Mutating a nanobody against a Kroppenstedtia DUF4309 protein

The starting design was a nanobody that lay across the strands and adjoining loops of its target, a DUF4309 domain-containing protein from Kroppenstedtia. The target sequence may be just one domain of that protein.

Target: MRDFRFELNNANIEALKKGEISGFPVQLGDDENRVKKVLGKPDQRKDDGQGQITLSYPNYELSLVDYEGVGVEMKKLKVPVVKAVSFPVQMTKSDIEAVMGKPSDQRVLRPNYPELEYQLGRYDLLFLTTQERKVFEGPYDELYFVDSRT

Starting nanobody: QVQLVESGGGSVQAGGSLRLSCAASGNTSRLNTYGWFRQAPGKEREGVAALNKKLLQLYYADSVKGRFTVSLDNAKNTVYLQMNSLKPEDTALYYCAAGEASVFFDWSDPADYQYWGQGTQVTVSA

The two are predicted to dock like this:
């Protein structure tokens, strides 16, 4: 499924609450060995030398970490694990609300860069823009699905 | 609505260590990002280290990688900068910063952060 394309719809929502993406063989918390086994080699593997690894595939990116937590009890992991996955989207706030309902929160990253947040228990769904938008209607062009456990 | 108070600065000899603390108080429930910046006399403010607690992402300037460690005590809303193997070029006024964004646009850009502390001086003598 290295060419998997995510589509937001009602059928996906219950899986997202469990850290899963319908039709996608990788879930949040999987280690890099499993990722390679089921998705194969990424188009790019970027290691920042500080325990953060980005795996780029044709239609998504996986963000992996080789540590647990950011607190005083941070623990190094032997194999990096998937902390987040990002997908390109093209949706207005109205489009997103038709599927997800009202967002849990709305914020700005910087002036004219709105964000919608959906809290799904342990996991969060974040809709972002990579271009300036003057209103929260968007459109939004990037989606992050995140294990927000800290 | 958020206040940041740094502590732990001081003077040390090269090769020494210091631990900076930054306590956040007020309406802290929306904070997701924390950063450490520094400014030496006659220089621009530069990013030193940062973390994003939502994505569990850590960032460091190349000049401090392997020597500095940023961490967060989320229960106390306190971020730390452990500075080891200090060099005279680490001498600067160190600032804590925090933001509400769920992801960084640029962890080293002051514009990513809405709240700032007053700064604490670190002086490293040869």
């Amino acid at each position: 499924m290295r060419d998997f394309r995510f589509e937001l719809n009602n059928a996906n929502i219950e899986a997202l609450k469990k850290g899963e993406i319908s039709g996608f063989p990788v879930q949040l918390g999987d280690d890099e060995n499993r990722v390679k086994k089921v998705l194969g080699k990424p188009d790019q593997r970027k290691d920042d030398g500080q325990g953060q690894i980005t795996l780029s595939y044709p239609n998504y990116e996986l963000s992996l970490v080789d540590y647990e937590g950011v607190g005083v009890e941070m623990k190094k992991l032997k194999v990096p694990v998937v902390k987040a996955v990002s997908f390109p989207v093209q949706m207005t706030k109205s489009d997103i609300e038709a599927v997800m309902g009202k967002p849990s929160d709305q914020r700005v990253l910087r002036p004219n860069y709105p964000e919608l947040e959906y809290q799904l228990g342990r996991y969060d769904l974040l809709f972002l823009t990579t271009q300036e938008r003057k209103v929260f209607e968007g459109p939004y062009d990037e989606l992050y699905f995140v294990d927000s456990r800290t | 609505q958020v206040q940041l108070v740094e502590s732990g600065g001081g003077s040390v000899q090269a090769g020494g260590s210091l631990r900076l603390s930054c306590a956040a108080s007020g309406n802290t429930s929306r904070l997701n990002t924390y950063g450490w910046f520094r400014q030496a006399p006659g220089k621009e403010r530069e990013g030193v280290a940062a973390l994003n607690k939502k994505l569990l992402q850590l960032y460091y300037a190349d000049s401090v990688k392997g020597r500095f460690t940023v961490s967060l005590d989320n229960a106390k809303n306190t971020v730390y900068l452990q500075m080891n193997s200090l060099k005279p070029e680490d001498t600067a006024l160190y600032y804590c910063a925090a933001g509400e964004a769920s992801v960084f646009f640029d962890w080293s850009d002051p514009a990513d952060y809405q709240y700032w502390g007053q700064g604490t001086q670190v002086t490293v003598s040869a």

Every structure and outcome here is a computer prediction, untested by experiment. Numbering is sequential along each chain, with no antibody scheme, and all mutations are in the binder.

The binder's CDR2 covered the target's Tyr67, Val70, Tyr144 and Val146, and placed a lysine between the target's Glu117 and Asp124. CDR3 lay along the target's Leu109 and Arg110, CDR1 reached its Asp105, and the framework leaned on its loop around Val70.

1. The first mutant changed leucine 55 to phenylalanine, glutamine 57 to glycine, glutamate 100 to valine and phenylalanine 105 to arginine. In that order, the old residues touched the target's Tyr144 and Val146; Gln52; Arg107; and Arg110 and Tyr113. Predicted affinity rose above the starting design's, making this the running best. Phe55 added the target's Ala84 and Leu126 to its contacts, Val100 packed against target Arg107, and Arg105 lay on target Leu109 and Tyr113, while Gly57 made little contact. Fuller hydrophobic packing plausibly helped, though no mutation was tested alone.

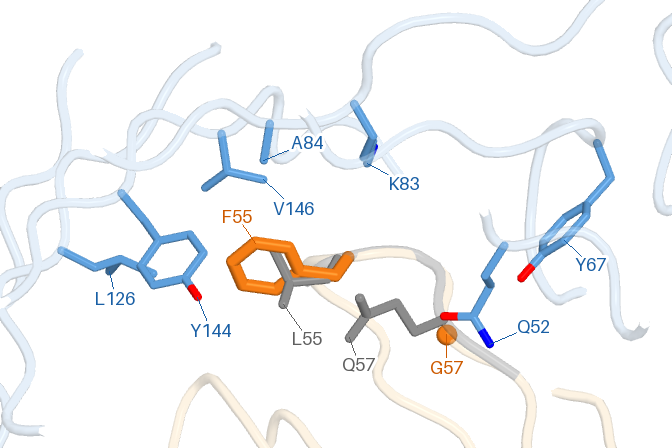
Leucine 55 to phenylalanine and glutamine 57 to glycine near target Gln52, Leu126, Tyr144 and Val146, with old side chains gray, new ones orange and target residues blue. These views use one predicted model apiece and draw its polar contacts as dashes; the text goes by what most predictions agree on, which may be fewer bonds.

2. Next came arginine 30 to tryptophan, alanine 111 to aspartate and glutamine 114 to methionine. Arg30 had a salt bridge to target Asp105, Ala111 grazed target Arg110, and Gln114 hydrogen-bonded to the backbone of target Leu109. The mutations made predicted binding weaker. Asp111 gained a salt bridge to target Arg110, apparently too little to offset the polar contacts lost with Trp30 and Met114.

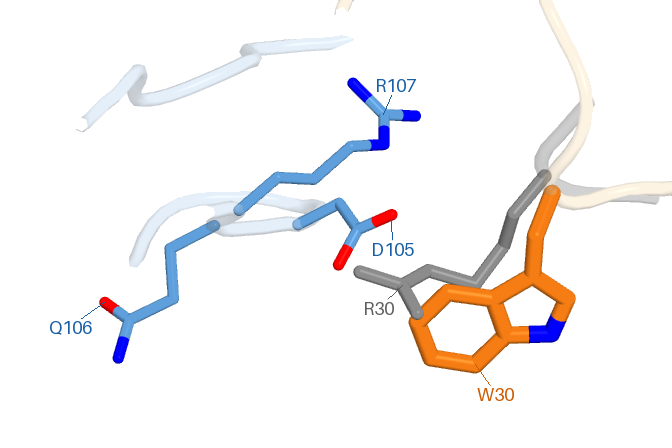
Arginine 30 to tryptophan beside target Asp105, Gln106 and Arg107.

3. This mutant combined arginine 30 to tyrosine, leucine 56 to alanine, leucine 58 to glycine and aspartate 112 to asparagine. Arg30 and Asp112 paired with the target's Asp105 and Arg110, Leu56 packed on its Val65, Gly69, Val70 and Lys83, and Leu58 on its Tyr67 and Met74. With these in place, the modelled hold loosened greatly. Both salt bridges vanished and the shortened CDR2 residues hardly reached the target, so the cost was probably shared.

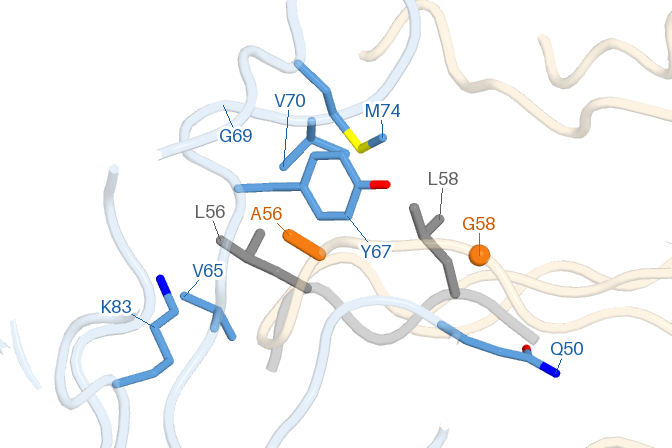
Leucine 56 to alanine and leucine 58 to glycine near target Tyr67, Val70, Met74 and Lys83.

4. Here the mutations were arginine 30 to lysine, leucine 56 to alanine, serine 102 to threonine and arginine 105 to tryptophan. The old residues contacted, respectively, the target's Asp105; Val70 and its surroundings; Glu115 and Leu126; and Leu109 and Tyr113. Predicted affinity sank below the running best. Lys30 kept the salt bridge and Thr102 still bonded to target Glu115, but Ala56 kept only a backbone hydrogen bond and Trp105 found no lasting contact. Lost packing was the likely cause.

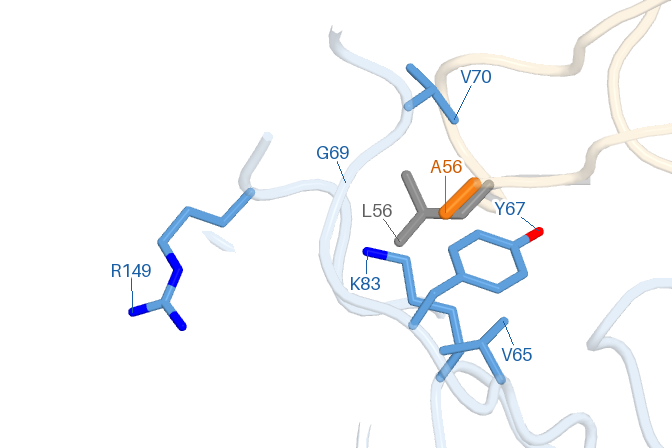
Leucine 56 to alanine near target Val65, Tyr67, Val70 and Lys83.

5. Arginine 30 to tyrosine, asparagine 32 to tyrosine and lysine 54 to tyrosine came with aspartate 112 to methionine. Asn32 only brushed target Arg107, whereas the others formed salt bridges: Arg30 to target Asp105, Lys54 to target Glu117 and Asp124, and Asp112 to target Arg110. The set made computed binding much weaker. Tyr32 and Tyr54 hydrogen-bonded to the target's Glu117 and Asp124, but neutral side chains seemed poor substitutes for the lost charge pairs.

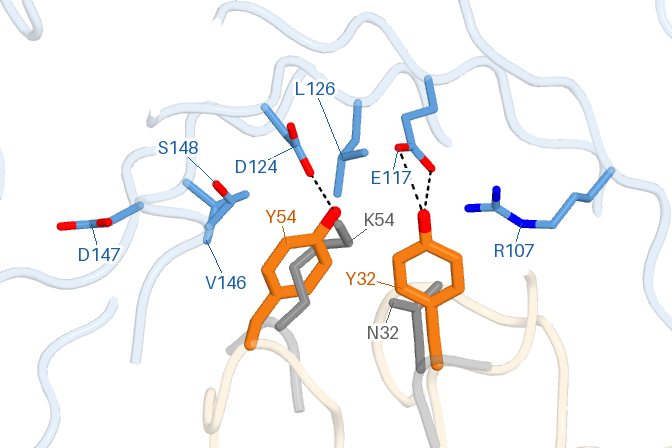
Lysine 54 to tyrosine and asparagine 32 to tyrosine near target Arg107, Glu117 and Asp124.

6. This one carried arginine 30 to lysine, alanine 101 to serine and alanine 111 to glutamate. Arg30 bonded to the target's Asp105 and Gln106, Ala101 rested on its Leu109, and Ala111 skimmed its Arg110. The hold was predicted to stay about the same, and the running best was kept. Lys30 lost steady contact and Glu111 added little, while Ser101 gained a hydrogen bond to target Glu115. Loss and gain may have cancelled.

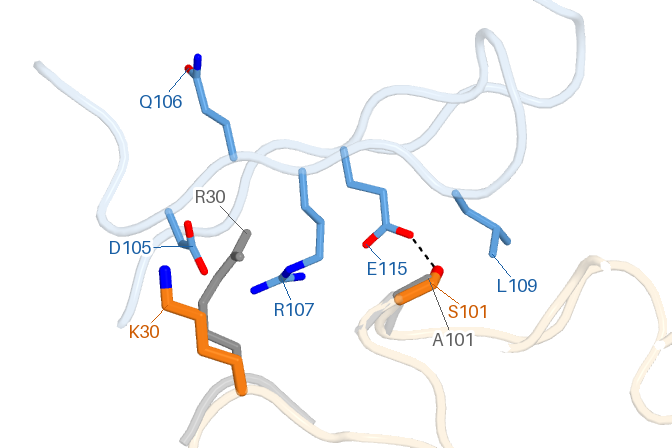
Alanine 101 to serine and arginine 30 to lysine near target Asp105, Leu109 and Glu115.

7. The next mutations were lysine 53 to serine, valine 100 to tryptophan, arginine 105 to phenylalanine and glutamine 114 to tyrosine. Lys53 had no stable partner, Val100 lay on target Arg107, and Arg105 and Gln114 both met target Leu109. Predicted affinity fell far below the running best. The mutant could not be placed reliably on the target, so the idea that the new aromatics crowded CDR3 remains a guess.

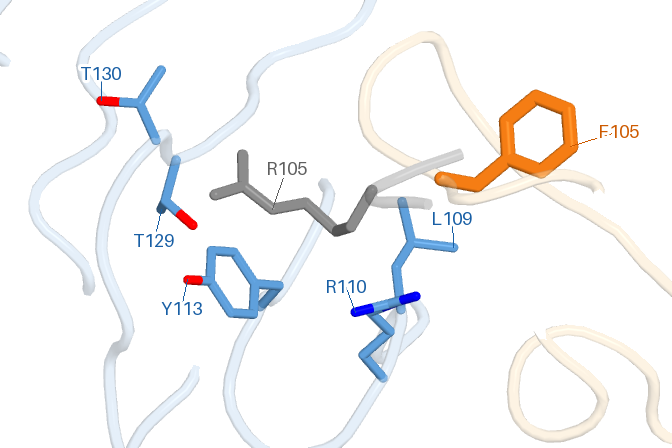
Arginine 105 to phenylalanine near target Leu109, Arg110 and Tyr113.

8. Threonine 33 to serine was joined by leucine 56 to serine and alanine 111 to glutamate. Thr33 made no lasting contact, Leu56 sat among the target's Val65, Val70 and Lys83, and Ala111 was at the fringe of target Arg110. Together they weakened predicted binding. Ser56 barely reached the target, and the binder's Lys54, Phe55 and Leu58 each lost a contact, suggesting that CDR2 was less well seated.

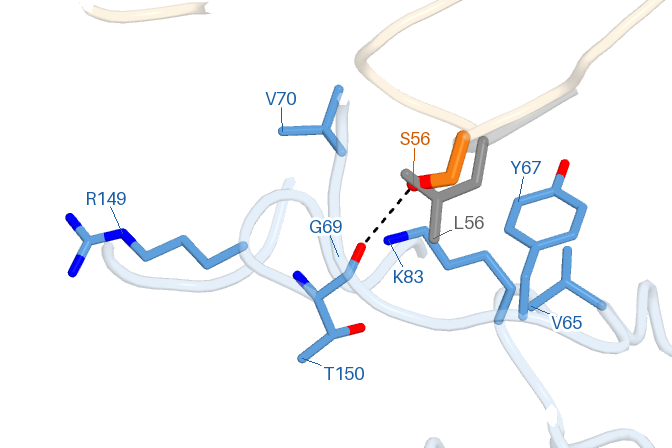
Leucine 56 to serine near target Val65, Tyr67, Val70 and Lys83.

9. This mutant had lysine 54 to asparagine, phenylalanine 55 to tryptophan and tyrosine 59 to glutamine. Lys54 paired with the target's Glu117 and Asp124, Phe55 filled its hydrophobic patch around Tyr144, and Tyr59 packed on its Gln52. The expected hold loosened sharply. Asn54 formed no salt bridges, Gln59 hardly made contact, and Trp55 moved over to the target's Tyr67, Val70 and Lys83, perhaps being too large for the patch.

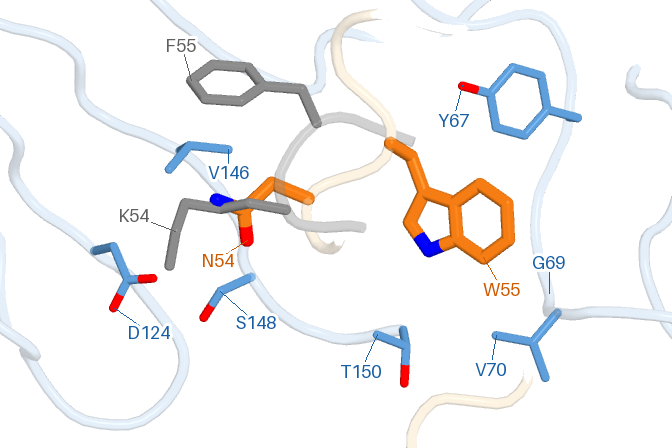
Phenylalanine 55 to tryptophan and lysine 54 to asparagine near target Tyr67, Val70, Asp124 and Val146.

10. Then came leucine 56 to valine, glycine 57 to lysine and arginine 105 to lysine. Leu56 packed around target Val70, Gly57 brushed target Gln52, and Arg105 lay on target Leu109 and Tyr113. Predicted affinity stayed roughly level with the running best, which was retained. Val56 still touched the target's Val70 and Lys83, Lys57 its Gln52, and Lys105 its Tyr113. The replacements at 56 and 105 probably preserved enough of the original chemistry.

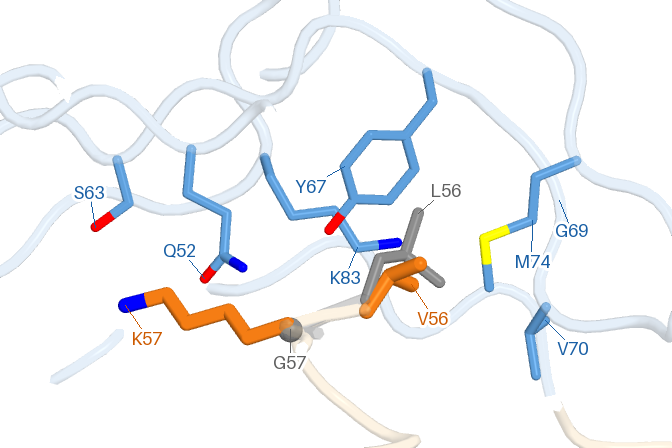
Leucine 56 to valine and glycine 57 to lysine near target Gln52, Tyr67, Val70 and Lys83.

11. Here the changes were asparagine 52 to leucine, leucine 56 to serine and alanine 101 to serine. Asn52 grazed target Val70, Leu56 packed on target Val70 and Lys83, and Ala101 on target Leu109. They made predicted binding stronger, and this became the running best. Leu52 had no steady contact and Ser101 stayed on target Leu109. Ser56 hydrogen-bonded to target Lys83, and the binder's Ser102 to target Arg107. Since Ser56 had sat differently in mutant 8, its value seemed to depend on the accompanying mutations.

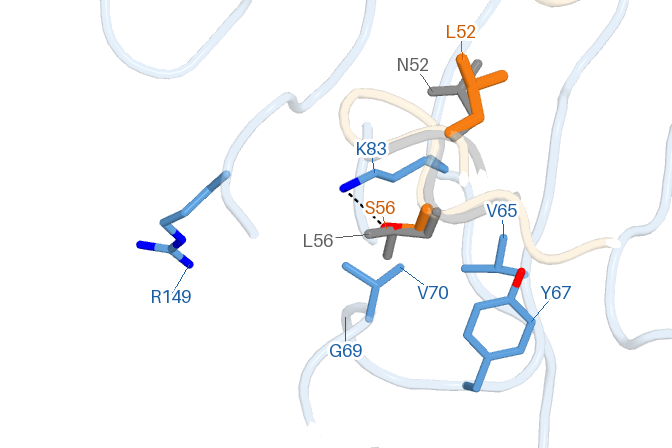
Leucine 56 to serine and asparagine 52 to leucine near target Tyr67, Val70 and Lys83.

12. This mutant added threonine 33 to serine, proline 110 to arginine and alanine 111 to glutamate. Only Ala111 had any contact, a faint one with target Arg110. With these present, the modelled hold tightened, and all were carried into the new running best. Glu111 packed against target Arg110 without a salt bridge, while the binder's Ser33 and Arg110 stayed clear of the target. Glu111 had brought no evident gain earlier, and the contacts did not fully explain this one.

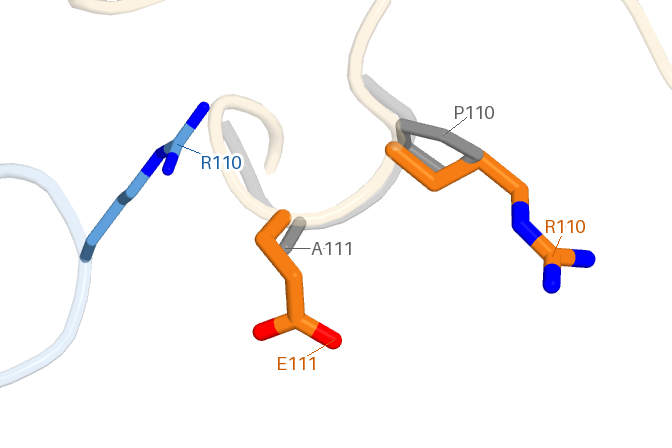
Alanine 111 to glutamate and proline 110 to arginine beside the target's Arg110.

13. Next were phenylalanine 55 to asparagine, glycine 57 to glutamine and aspartate 112 to arginine. Phe55 occupied the target's hydrophobic patch, Gly57 skimmed its Gln52, Tyr67 and Val70, and Asp112 paired with its Arg110. Computed affinity sank far below the running best, and no dependable binding position emerged. A polar residue on the patch and a positive charge facing target Arg110 were both plausible causes.

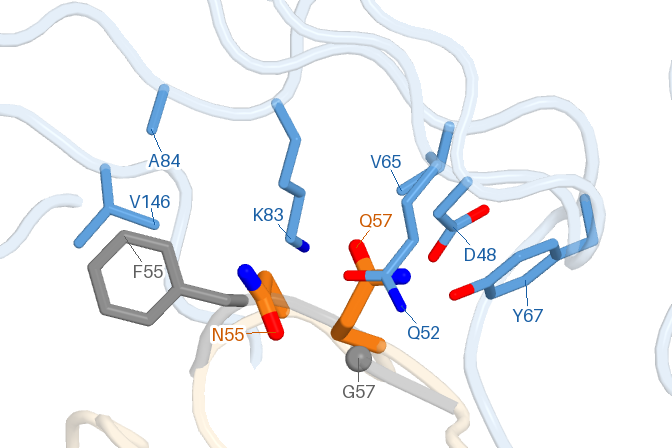
Phenylalanine 55 to asparagine and glycine 57 to glutamine, laid onto the earlier design's pose near target Gln52, Tyr67, Ala84 and Val146.

14. This set was serine 56 to valine, leucine 58 to tyrosine and valine 103 to alanine. Ser56 hydrogen-bonded to target Lys83, Leu58 packed on the target's Tyr67, Val70 and Met74, and Val103 on its Leu128. The mutations made predicted binding far weaker. Val56 lost the bond to target Lys83, Ala103 lost contact, and Tyr58 gave up target Val70 and the backbone hydrogen bonds to target Gln52 and Tyr67. The ring may have displaced CDR2.

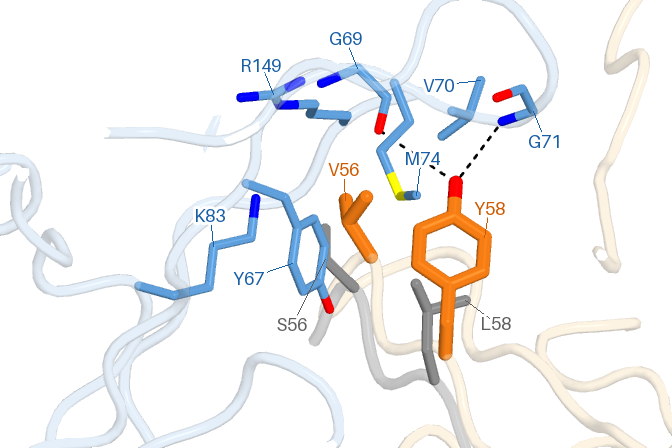
Leucine 58 to tyrosine and serine 56 to valine near target Tyr67, Val70, Met74 and Lys83.

15. Phenylalanine 55 to threonine came with tyrosine 59 to histidine and aspartate 112 to glutamate. The old residues met the target's hydrophobic patch, Gln52 and Arg110, respectively. The predicted hold became much looser. Glu112 preserved the salt bridge, but His59 barely met target Gln52 and Thr55 reached only target Tyr144. An underfilled patch looked the likeliest reason.

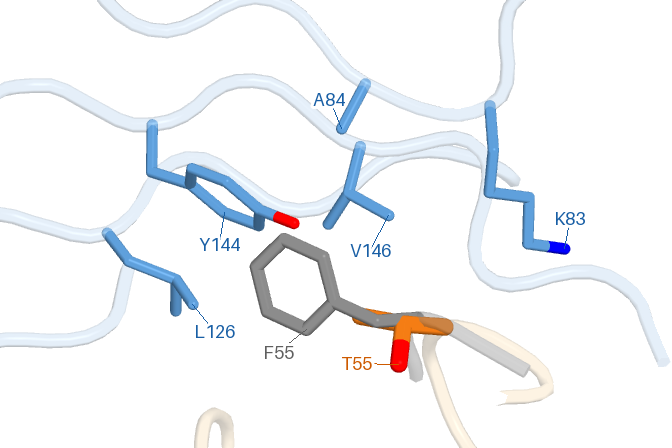
Phenylalanine 55 to threonine near target Ala84, Leu126, Tyr144 and Val146.

16. This mutant combined leucine 51 to phenylalanine, serine 101 to glycine, arginine 105 to phenylalanine and aspartate 106 to glutamine. In order, the old residues touched the target's Val70; Leu109 and Glu115; Leu109 and Tyr113; and, faintly, Arg110. Predicted affinity dropped well below the running best. Phe51 stayed on target Val70, but the mutated CDR3 positions lost nearly all contact, and the binder's Ser56 let go of target Lys83. Both loops had probably shifted.

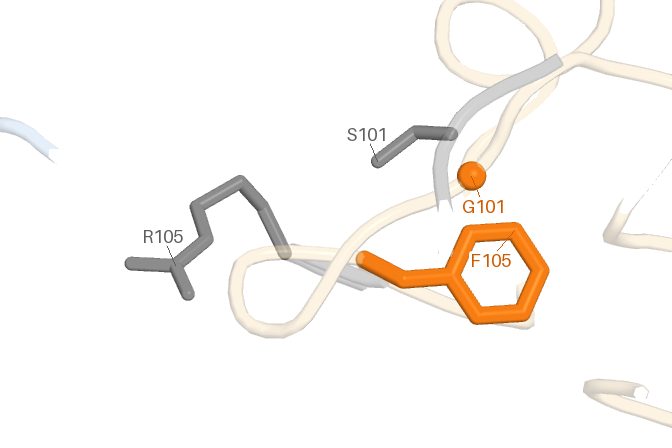
Arginine 105 to phenylalanine and serine 101 to glycine, with the old binder laid onto the new pose and no target residue near enough to draw.

17. Here the mutations were serine 56 to phenylalanine, leucine 58 to phenylalanine and glutamate 111 to leucine. Ser56 bonded to target Lys83, Leu58 sat on the target's Tyr67, Val70 and Met74, and Glu111 on its Arg110. They made modelled binding much weaker. Leu111 kept its contact and Phe56 packed broadly, but without the bond to target Lys83. Phe58 lost the same contacts as Tyr58 had, again suggesting that a ring fitted poorly there.

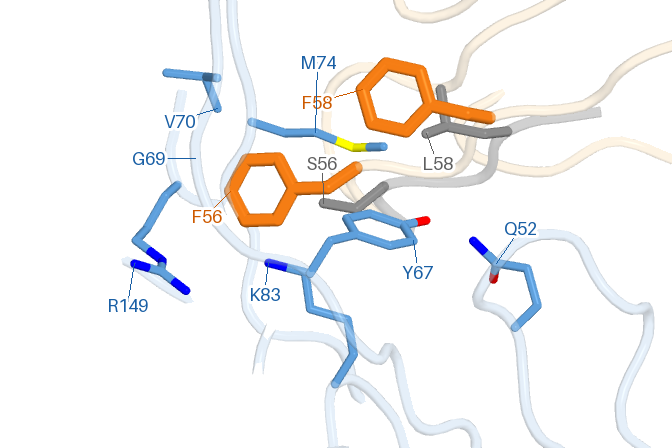
Serine 56 to phenylalanine and leucine 58 to phenylalanine near target Gln52, Tyr67, Val70 and Lys83.

The overall best was mutant 12, which also carried the mutations of mutants 1 and 11. It was predicted to bind far better than the starting design, with a confidently modelled interface.

Final nanobody: QVQLVESGGGSVQAGGSLRLSCAASGNTSRLNSYGWFRQAPGKEREGVAALLKKFSGLYYADSVKGRFTVSLDNAKNTVYLQMNSLKPEDTALYYCAAGVSSVFRDWSDREDYQYWGQGTQVTVSA

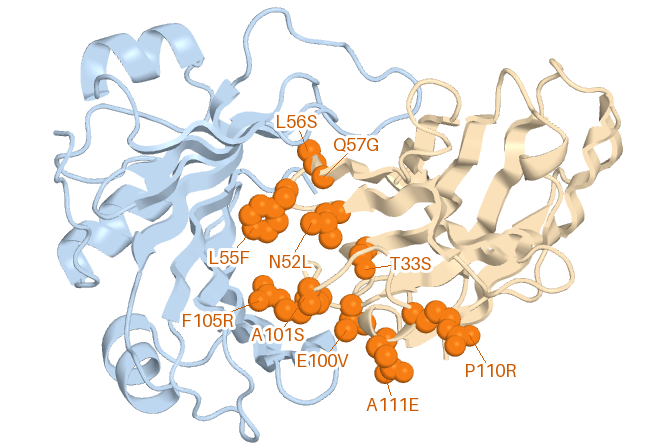
The final complex, with the target pale blue, the binder pale orange and side chains that differ from the start as orange spheres.

Because the mutations came in groups, what this target wants from a binder has to be inferred. In CDR2, the predictions favored lysine at 54 for the target's Glu117 and Asp124, phenylalanine at 55 for its Ala84, Leu126, Tyr144 and Val146, and leucine at 58 for its Tyr67, Val70 and Met74. Serine at 56 suited target Lys83 in the right context, and Tyr59 supplied packing on target Gln52.

In CDR3, they favored valine at 100 and 103 against the target's Arg107 and Leu128, small hydroxyl side chains at 101 and 102 for its Glu115, a long basic residue at 105 along its Tyr113, and aspartate at 112, alongside Asp109, for its Arg110. In CDR1, Arg30 paired with target Asp105, though one mutant lost that contact at no net predicted cost. The predictions argued against aromatics at 30, 58 or 105, a small polar residue or tryptophan at 55, glycine at 58, and removing the charge at 54 or 112.